# Recognition of a YafQ family toxin by a helical minibinder

The target was a YafQ family toxin from the Terrabacteria group, the toxic member of a type II toxin-antitoxin pair. Its binding site comprised the N-terminal strand and the faces of two helices, where hydrophobic side chains lay within a rim of charged ones.

Target sequence: MKKIIHAGKFDKDLKRMERRGVDVEKLFEVVANLANGLALEPRFEDHPLHGKLANKRDCHISPDWVLIYSIDEKVLVLYRTGSHSELYG

Starting binder, 68 residues: QELEAARLMQLGLQFGFPNASLERWIRRQFSKLPGGEEAYREYLKRLEEYKKEEEREREREREREREQ

Predicted starting complex, target first:
């Protein structure tokens, strides 16, 4: 299982999403799968990012709930989570 | 299944901050495993050790601030 690192605003982002009443278990399941090196199912729309976000990935925990992360053989880094407008807008 | 318990333990420790929803989810995952009760008790022991280390680090930070 890969080491999990919290970076950027992830902790604040997660607290904000939890206060909104989202099903945080969906996030825990995705993170567990990523940390174990498992491919995400197509419905998560996992894809690489470019430009200033090169080496990071975007996946959809649910339709308007994004996780921005990076991953290699040893480390999973969690950067941001929230709605598209909050992260990109 | 045994790999699943170790992965759950590592996940819980690596999230590393107070989160009631995470703790409930973690406990529920352990309850589904053979021998999960013992694994959950070991997880709680390690989590407490993690919390103590975090508290020591915060105290060191506060001490440095007072010296400035």

All structures and binding effects described here were computed, not measured. Each mutant was made from the working design, the best binder up to that point, and every substitution was in the binder.

## The two binder helices and their connecting loop

The first mutant combined L11D and S21E. In the binder's first helix, L11 had rested against target M1 and A32, while S21, in the second, had only grazed target E18, V24 and F28. The pair was predicted to weaken binding greatly. No reliable pose emerged. Burying a carboxylate in place of leucine was a plausible cost, as was adding another near target E18, but the two could not be separated.

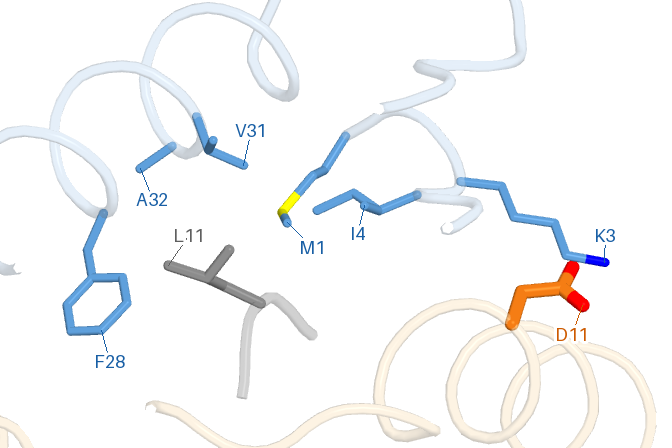
L11D laid onto the earlier pose near target M1, I4 and A32, with the old side chain gray, the new one orange and target residues blue. In every panel, a dashed line is a polar contact in that particular model; the text goes by what most predictions agree on, which may be fewer bonds.

Next came R7K, F15I, N19S and L22Q. Binder R7 had touched target M1 and hydrogen-bonded to N36, and binder N19 had bonded to target E18. F15 had lain against target H6, F28 and V31, and L22 against target F28. Checked in silico, the set looked like a downgrade. The complex could not be modelled with confidence, perhaps because a smaller residue at 15 and a polar one at 22 left target F28 poorly covered.

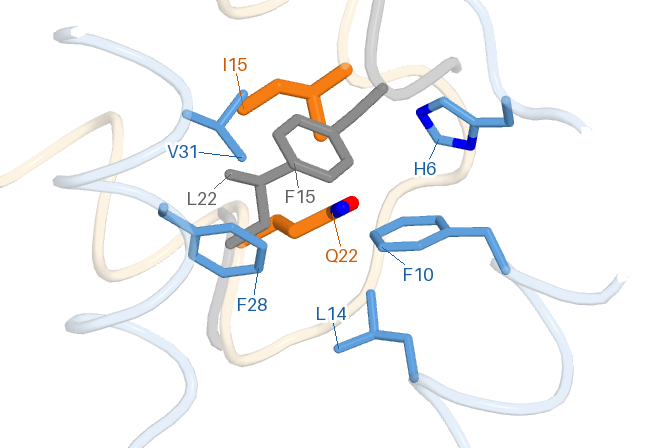
F15I and L22Q near target H6, F28 and V31.

R7Y, L11I, Q14L and F17H were then made together. Binder R7 and L11 had shared target M1, Q14 had touched target I4 and hydrogen-bonded to its backbone, and F17 had lacked a steady partner. On calculation, the combination seemed to hurt binding. Its placement was uncertain, although a leucine side chain could not have kept the glutamine's hydrogen bond.

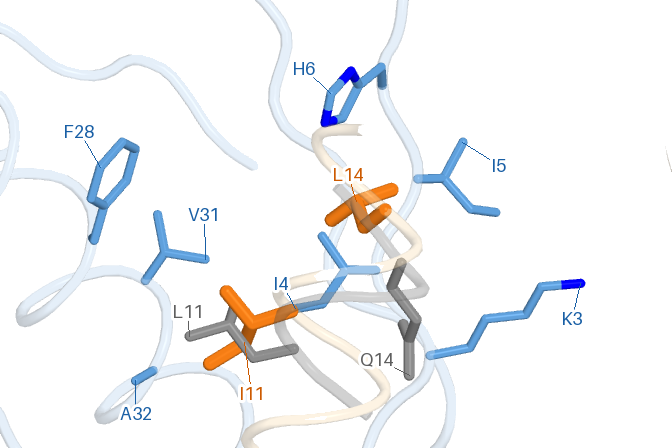
Q14L and L11I near target I4, V31 and A32.

F15M was paired with N19S, replacing the ring that met target H6, F28 and V31 and the amide that bonded to target E18. This mutant was expected to bind more tightly than the starting sequence and became the working design. M15 kept the contacts with target F28 and V31 and formed a backbone hydrogen bond to target H6, while S19 still bonded to target E18. Binder F17 now reached target F10 and F28, suggesting that the flexible methionine made room for its ring. Meanwhile, binder Q14 moved its hydrogen bond from the backbone of target I4 to that of K2, and binder R7 drew away from target M1.

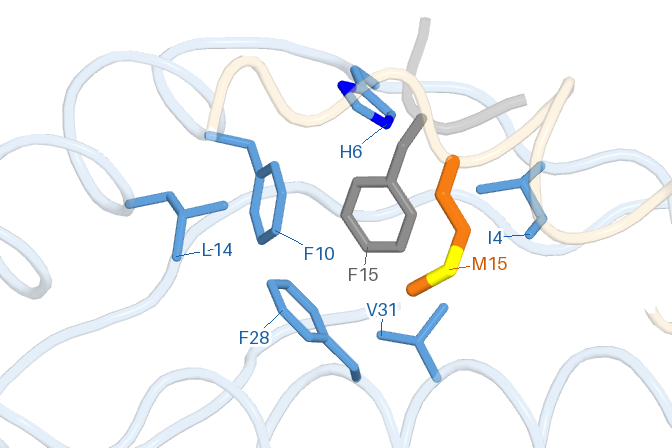
F15M among target H6, F10, F28 and V31.

Q10E and S21A altered residues that lay against target M1 and F28, respectively. They were predicted to improve binding greatly, and both were carried forward. Each new residue kept the old partner, but binder Q14 regained its bond to the target I4 backbone in place of K2 and touched M1, and binder F17 added target V31. Alanine may have favored the helix, and glutamate may have suited the target's lysine-bearing N-terminus, though neither was tested alone.

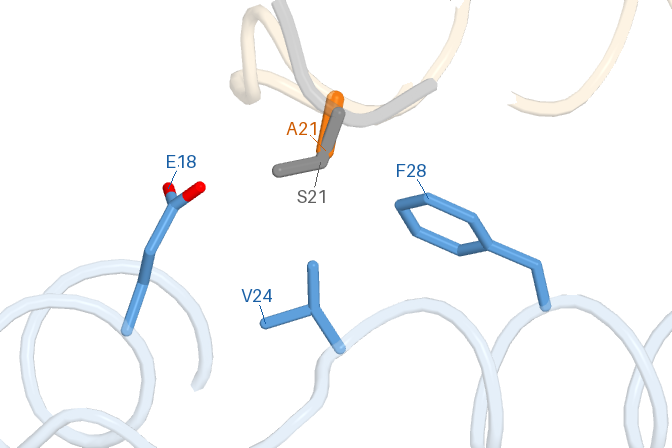
S21A beside target E18, V24 and F28.

E10N and L11Q followed. Both old residues had touched target M1, and the leucine had also met target A32. In the model, the pair looked like a step backward. N10 scarcely reached target M1, whereas Q11 retained it and hydrogen-bonded to target N36 but lost A32. The new polar bond apparently did not repay the lost packing or charge.

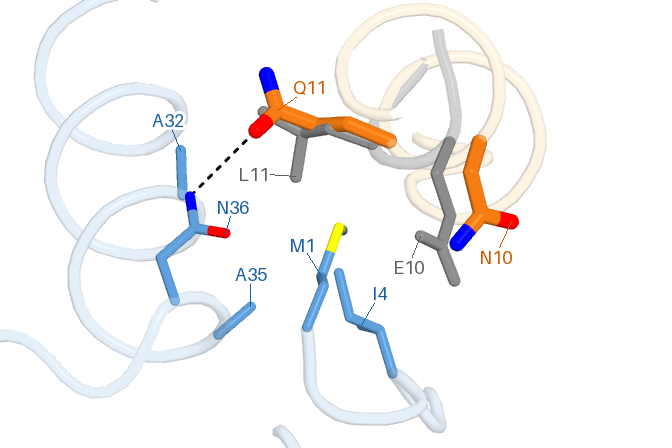
L11Q and E10N near target M1, A32 and N36.

Another mutant carried Q1S, G16N, A21G and L22F. Binder Q1 had made no lasting contact, G16 had brushed target H6, and A21 and L22 had both leaned on target F28. The set seemed to help predicted binding and became the working design. G21 traded its packing for a backbone hydrogen bond to target E18, F22 stayed against target F28, and Q14 added target K3. Positions 1 and 16 gained nothing. Glycine may have allowed a closer approach of the backbone, and phenylalanine may have offered a broader aromatic surface.

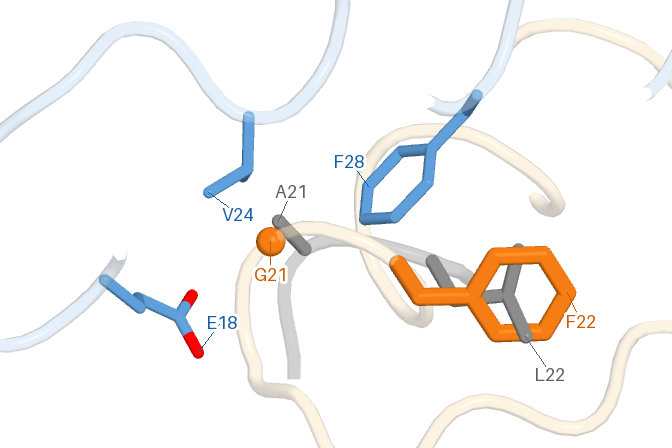
A21G and L22F beside target E18, V24 and F28.

## The target's acidic helix and N-terminal strand

S19R and W25N replaced the serine bonded to target E18 and a tryptophan that lay across target E25, F28 and E29, hydrogen-bonding to the last. The mutant was expected to bind far less tightly than the working design. No dependable pose was found. Asparagine was probably too small to cover the helix as the indole had, though a bulky arginine in the loop could also have contributed.

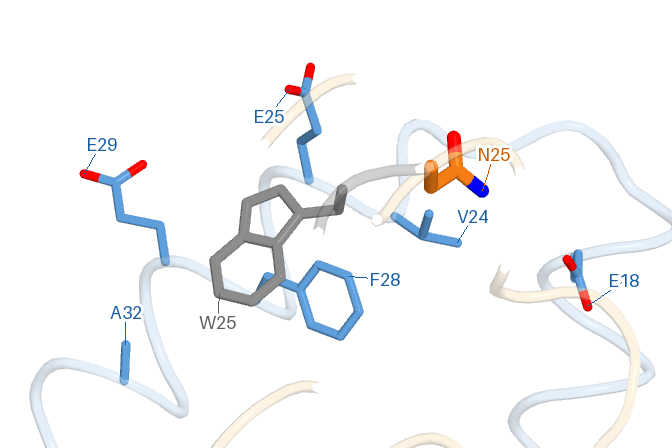
W25N near target E25, F28 and E29.

Q14W, N16K, S19Q and F22V came next. Binder Q14 had contacted target M1, K3 and I4 and bonded to the I4 backbone. N16 had skimmed target H6, S19 had bonded to target E18, and F22 had met target F28. Together the substitutions were predicted to weaken binding severely. W14 kept target K3 and I4, and Q19 lay against target L14 and E18, but neither preserved its hydrogen bond. K16 and V22 kept the old partners. Binder M15 lost target V31, P18 lost target K15, and G21 lost its bond to target E18, suggesting that the loop had become less well seated.

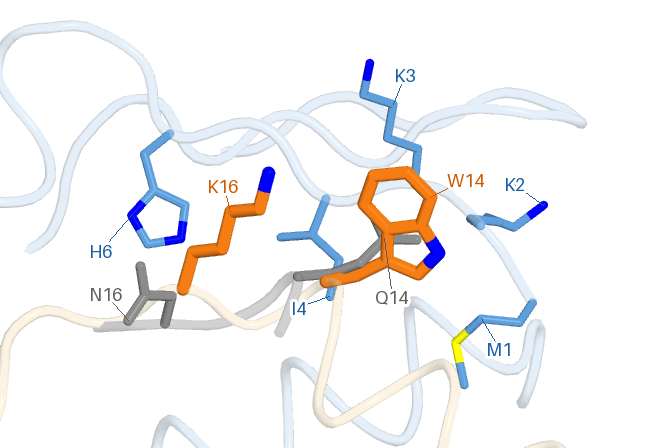
Q14W and N16K along target K3, I4 and H6.

E10V, Q14H, M15S and A20G were applied as a group. Binder E10 had touched target M1, Q14 had held the target's strand, M15 had contacted target H6, F28 and V31, and A20 had grazed target E18. In silico, this looked like a major downgrade. V10 and G20 matched the old contacts, but H14 hardly reached target I4. S15 kept the backbone bond to target H6 while losing F28 and V31, so the end of the first helix had probably surrendered too much packing.

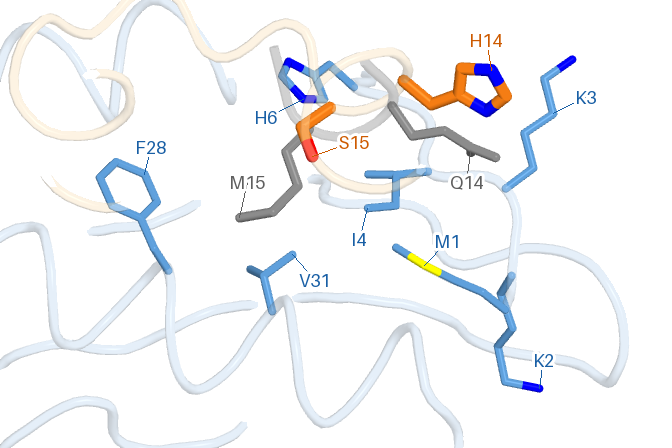
M15S and Q14H near target I4, H6, F28 and V31.

Q14L and W25L put leucines in place of the glutamine on the target's strand and the tryptophan over target E25, F28 and E29. By prediction, they seemed to hurt binding badly. The binder adopted a different pose, with its L14 against target M1, I4 and A32 and its L25 against target L14 and E18. Both old side chains had made directional hydrogen bonds, and hydrophobicity alone apparently could not specify the same orientation.

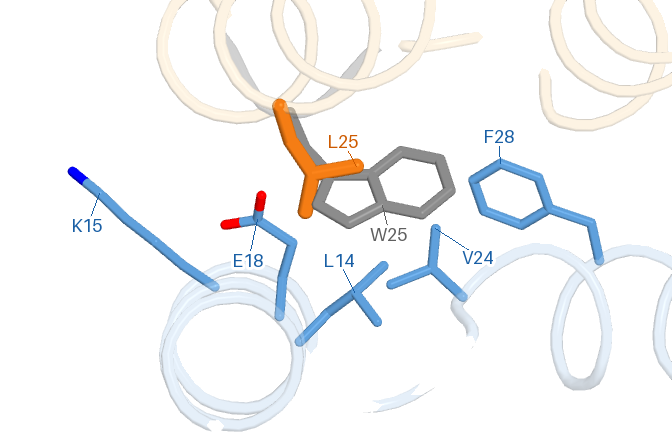
W25L near target L14 and E18, with the old binder laid onto the new pose.

Q14Y and A20K changed the same strand-binding glutamine and the alanine at the fringe of target E18. The mutant was expected to bind about as well as the working design, which was retained. Y14 lost the hydrogen bond but spread over target M1, K2, K3 and I4, and binder M15 gained target I4. K20 remained peripheral. Broader packing plausibly compensated for the missing bond.

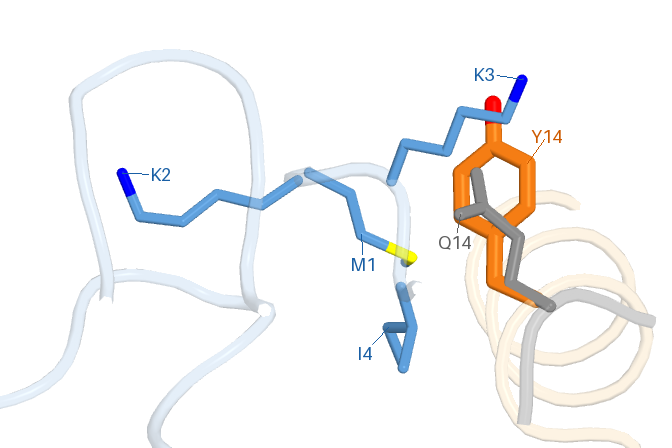
Q14Y along target M1, K2, K3 and I4.

G21N and W25K replaced the glycine whose backbone bonded to target E18 and the tryptophan spanning target E25, F28 and E29. They were computed to weaken binding sharply. The pose shifted, leaving N21 barely in reach of target D23 and E25 and K25 in a salt bridge with target E25. Binder Q14 took over from M15 in bonding to target H6, M15 gained target I4 and F10, and F17 lost target H6 and F10. An ion pair at the rim was seemingly a poor exchange for aromatic packing.

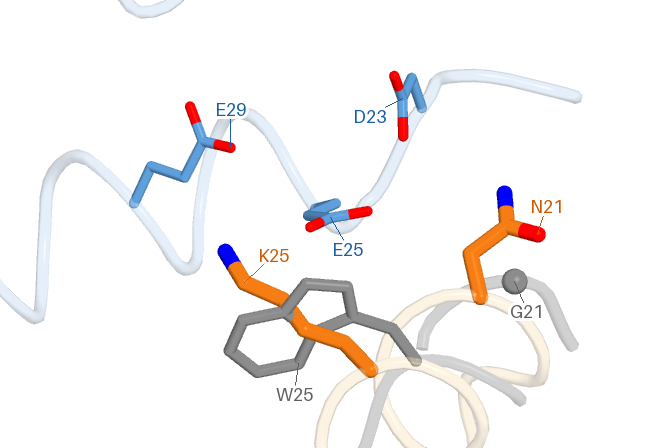
W25K and G21N near target D23, E25 and E29, with the old binder laid onto the new pose.

## The strand edge and the polar rim

Q14Y reappeared with N16Y, A20T and Q29D. Binder Q14 had gripped the target's strand, whereas the other three had only brushed target H6, E18 and E29, respectively. Checked computationally, the set looked like a large downgrade. It gave no trustworthy pose. Because Y14 had been tolerated earlier, suspicion fell on its companions, possibly crowding in the loop or repulsion between binder D29 and target E29.

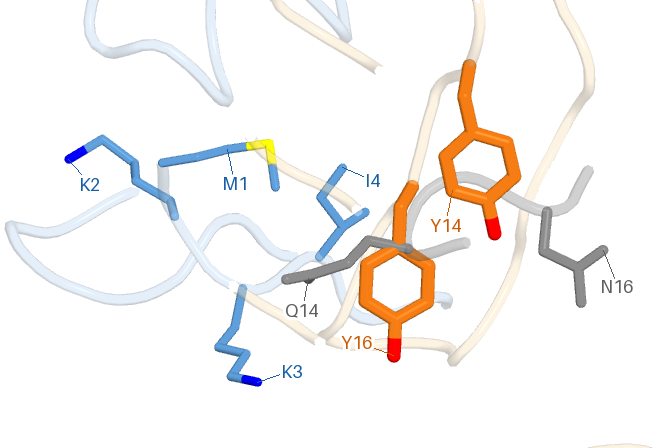
Q14Y and N16Y laid onto the earlier pose near target M1, K2, K3 and I4.

E10L, Q14G, M15L and A20R again altered the binder's contacts with target M1, the strand, the F28 and V31 patch, and the edge of E18. In the calculation, they seemed to hurt binding greatly. L10, G14 and R20 made only glancing contacts. L15 kept the backbone bond to target H6 but met I4 instead of F28 and V31, and binder F17 also lost target V31. Glycine offered the strand no side chain, and branched leucine may have lacked methionine's reach.

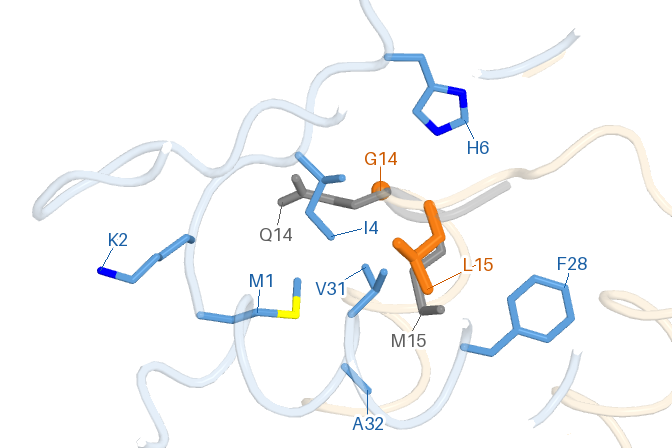
M15L and Q14G near target I4, H6, F28 and V31.

R7K and Q14E exchanged an arginine that by now only grazed target M1 and the glutamine on target M1, K3 and I4. The mutant was expected to match the working design in affinity and was not adopted. K7 had no stable partner, while E14 reproduced the glutamine's contacts, including the bond to the target I4 backbone. The shared shape and hydrogen-bond-accepting oxygen probably mattered more than charge.

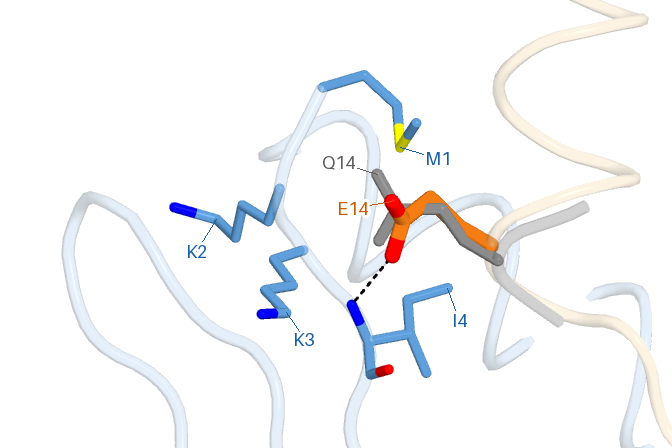
Q14E beside target M1, K3 and I4.

Q14Y was also combined with A20R, replacing the glutamine bonded to target I4 and the alanine near target E18. The pair was predicted to have essentially no effect on binding and was set aside. Y14 again covered target M1 through I4, and binder M15 again gained target I4. R20 formed no salt bridge with target E18, which may explain why the added charge brought no evident benefit.

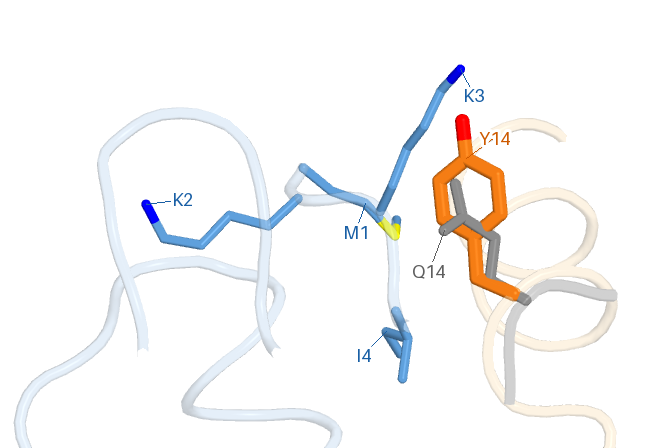
Q14Y beside target M1, K2, K3 and I4.

E10D, G21M, F22L and R28D were made together. Binder E10 had touched target M1, G21 had bonded to target E18, F22 had met target F28, and R28 had formed a salt bridge with target E25. In silico, the mutant looked like a poorer binder. D10 and L22 kept their partners, and M21 reached target V24 and F28, but the bond to E18 disappeared and binder D28 made no steady contact. The lost polar interactions probably outweighed the added packing.

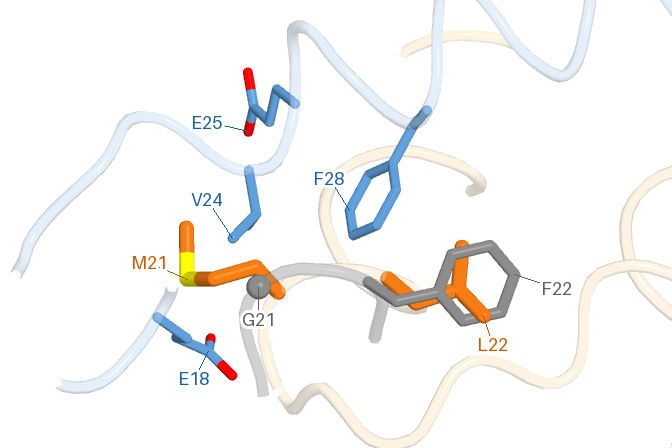
G21M and F22L near target E18, V24 and F28.

N16D and S19T changed the loop residues that skimmed target H6 and bonded to target E18. The pair seemed neutral for predicted binding, and the working design stood. D16 remained marginal, T19 exchanged the hydrogen bond for packing against target L14, K15 and E18, and binder F17 gained target L27. The gains and the loss appeared to balance.

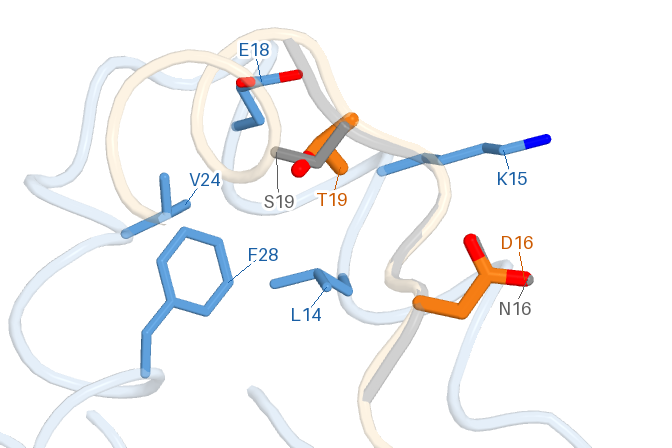
S19T and N16D with target L14, K15 and E18.

## The interface as a whole

The best design came from the seventh mutant. It differed from the start by Q1S, Q10E, F15M, G16N, N19S, S21G and L22F, and was predicted to bind far better, through a confidently modelled interface.

Final sequence: SELEAARLMELGLQMNFPSAGFERWIRRQFSKLPGGEEAYREYLKRLEEYKKEEEREREREREREREQ

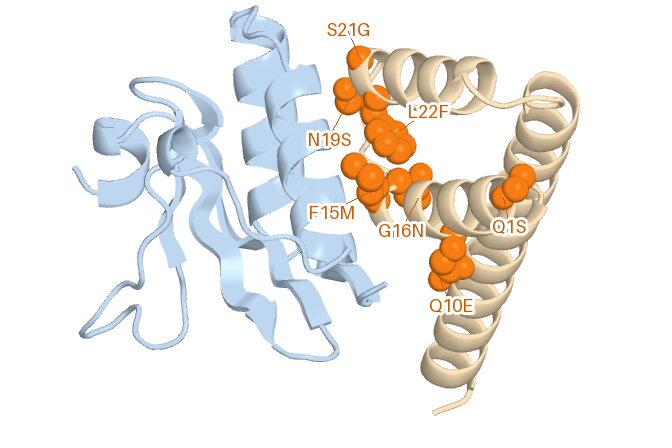
The final complex, with the target pale blue, the binder pale orange and side chains that differ from the start as orange spheres.

The predictions favored a hydrophobic center built around target F28 and V31. The binder supplied a flexible methionine at 15, phenylalanine at 22, tryptophan at 25, and a loop phenylalanine at 17 that reached target H6, F10, L14, F28, V31 and L78. Binder E10 and L11 covered target M1, and P18 rested on target D11 and K15. Position 14 was best served by glutamine or glutamate bonding to the target I4 backbone, or by tyrosine lying along the strand. At the rim, the models favored serine or threonine at 19, glycine at 21 beside target E18, and arginine at 28 opposite target E25, while position 20 tolerated long basic side chains.

The predictions disfavored mutants with polar residues at 11, glycine, leucine, histidine or tryptophan at 14, short or branched residues at 15, acids at 21, 28 or 29, or any tested replacement of binder W25. Because these substitutions always came with others, each preference remained an inference from combined changes.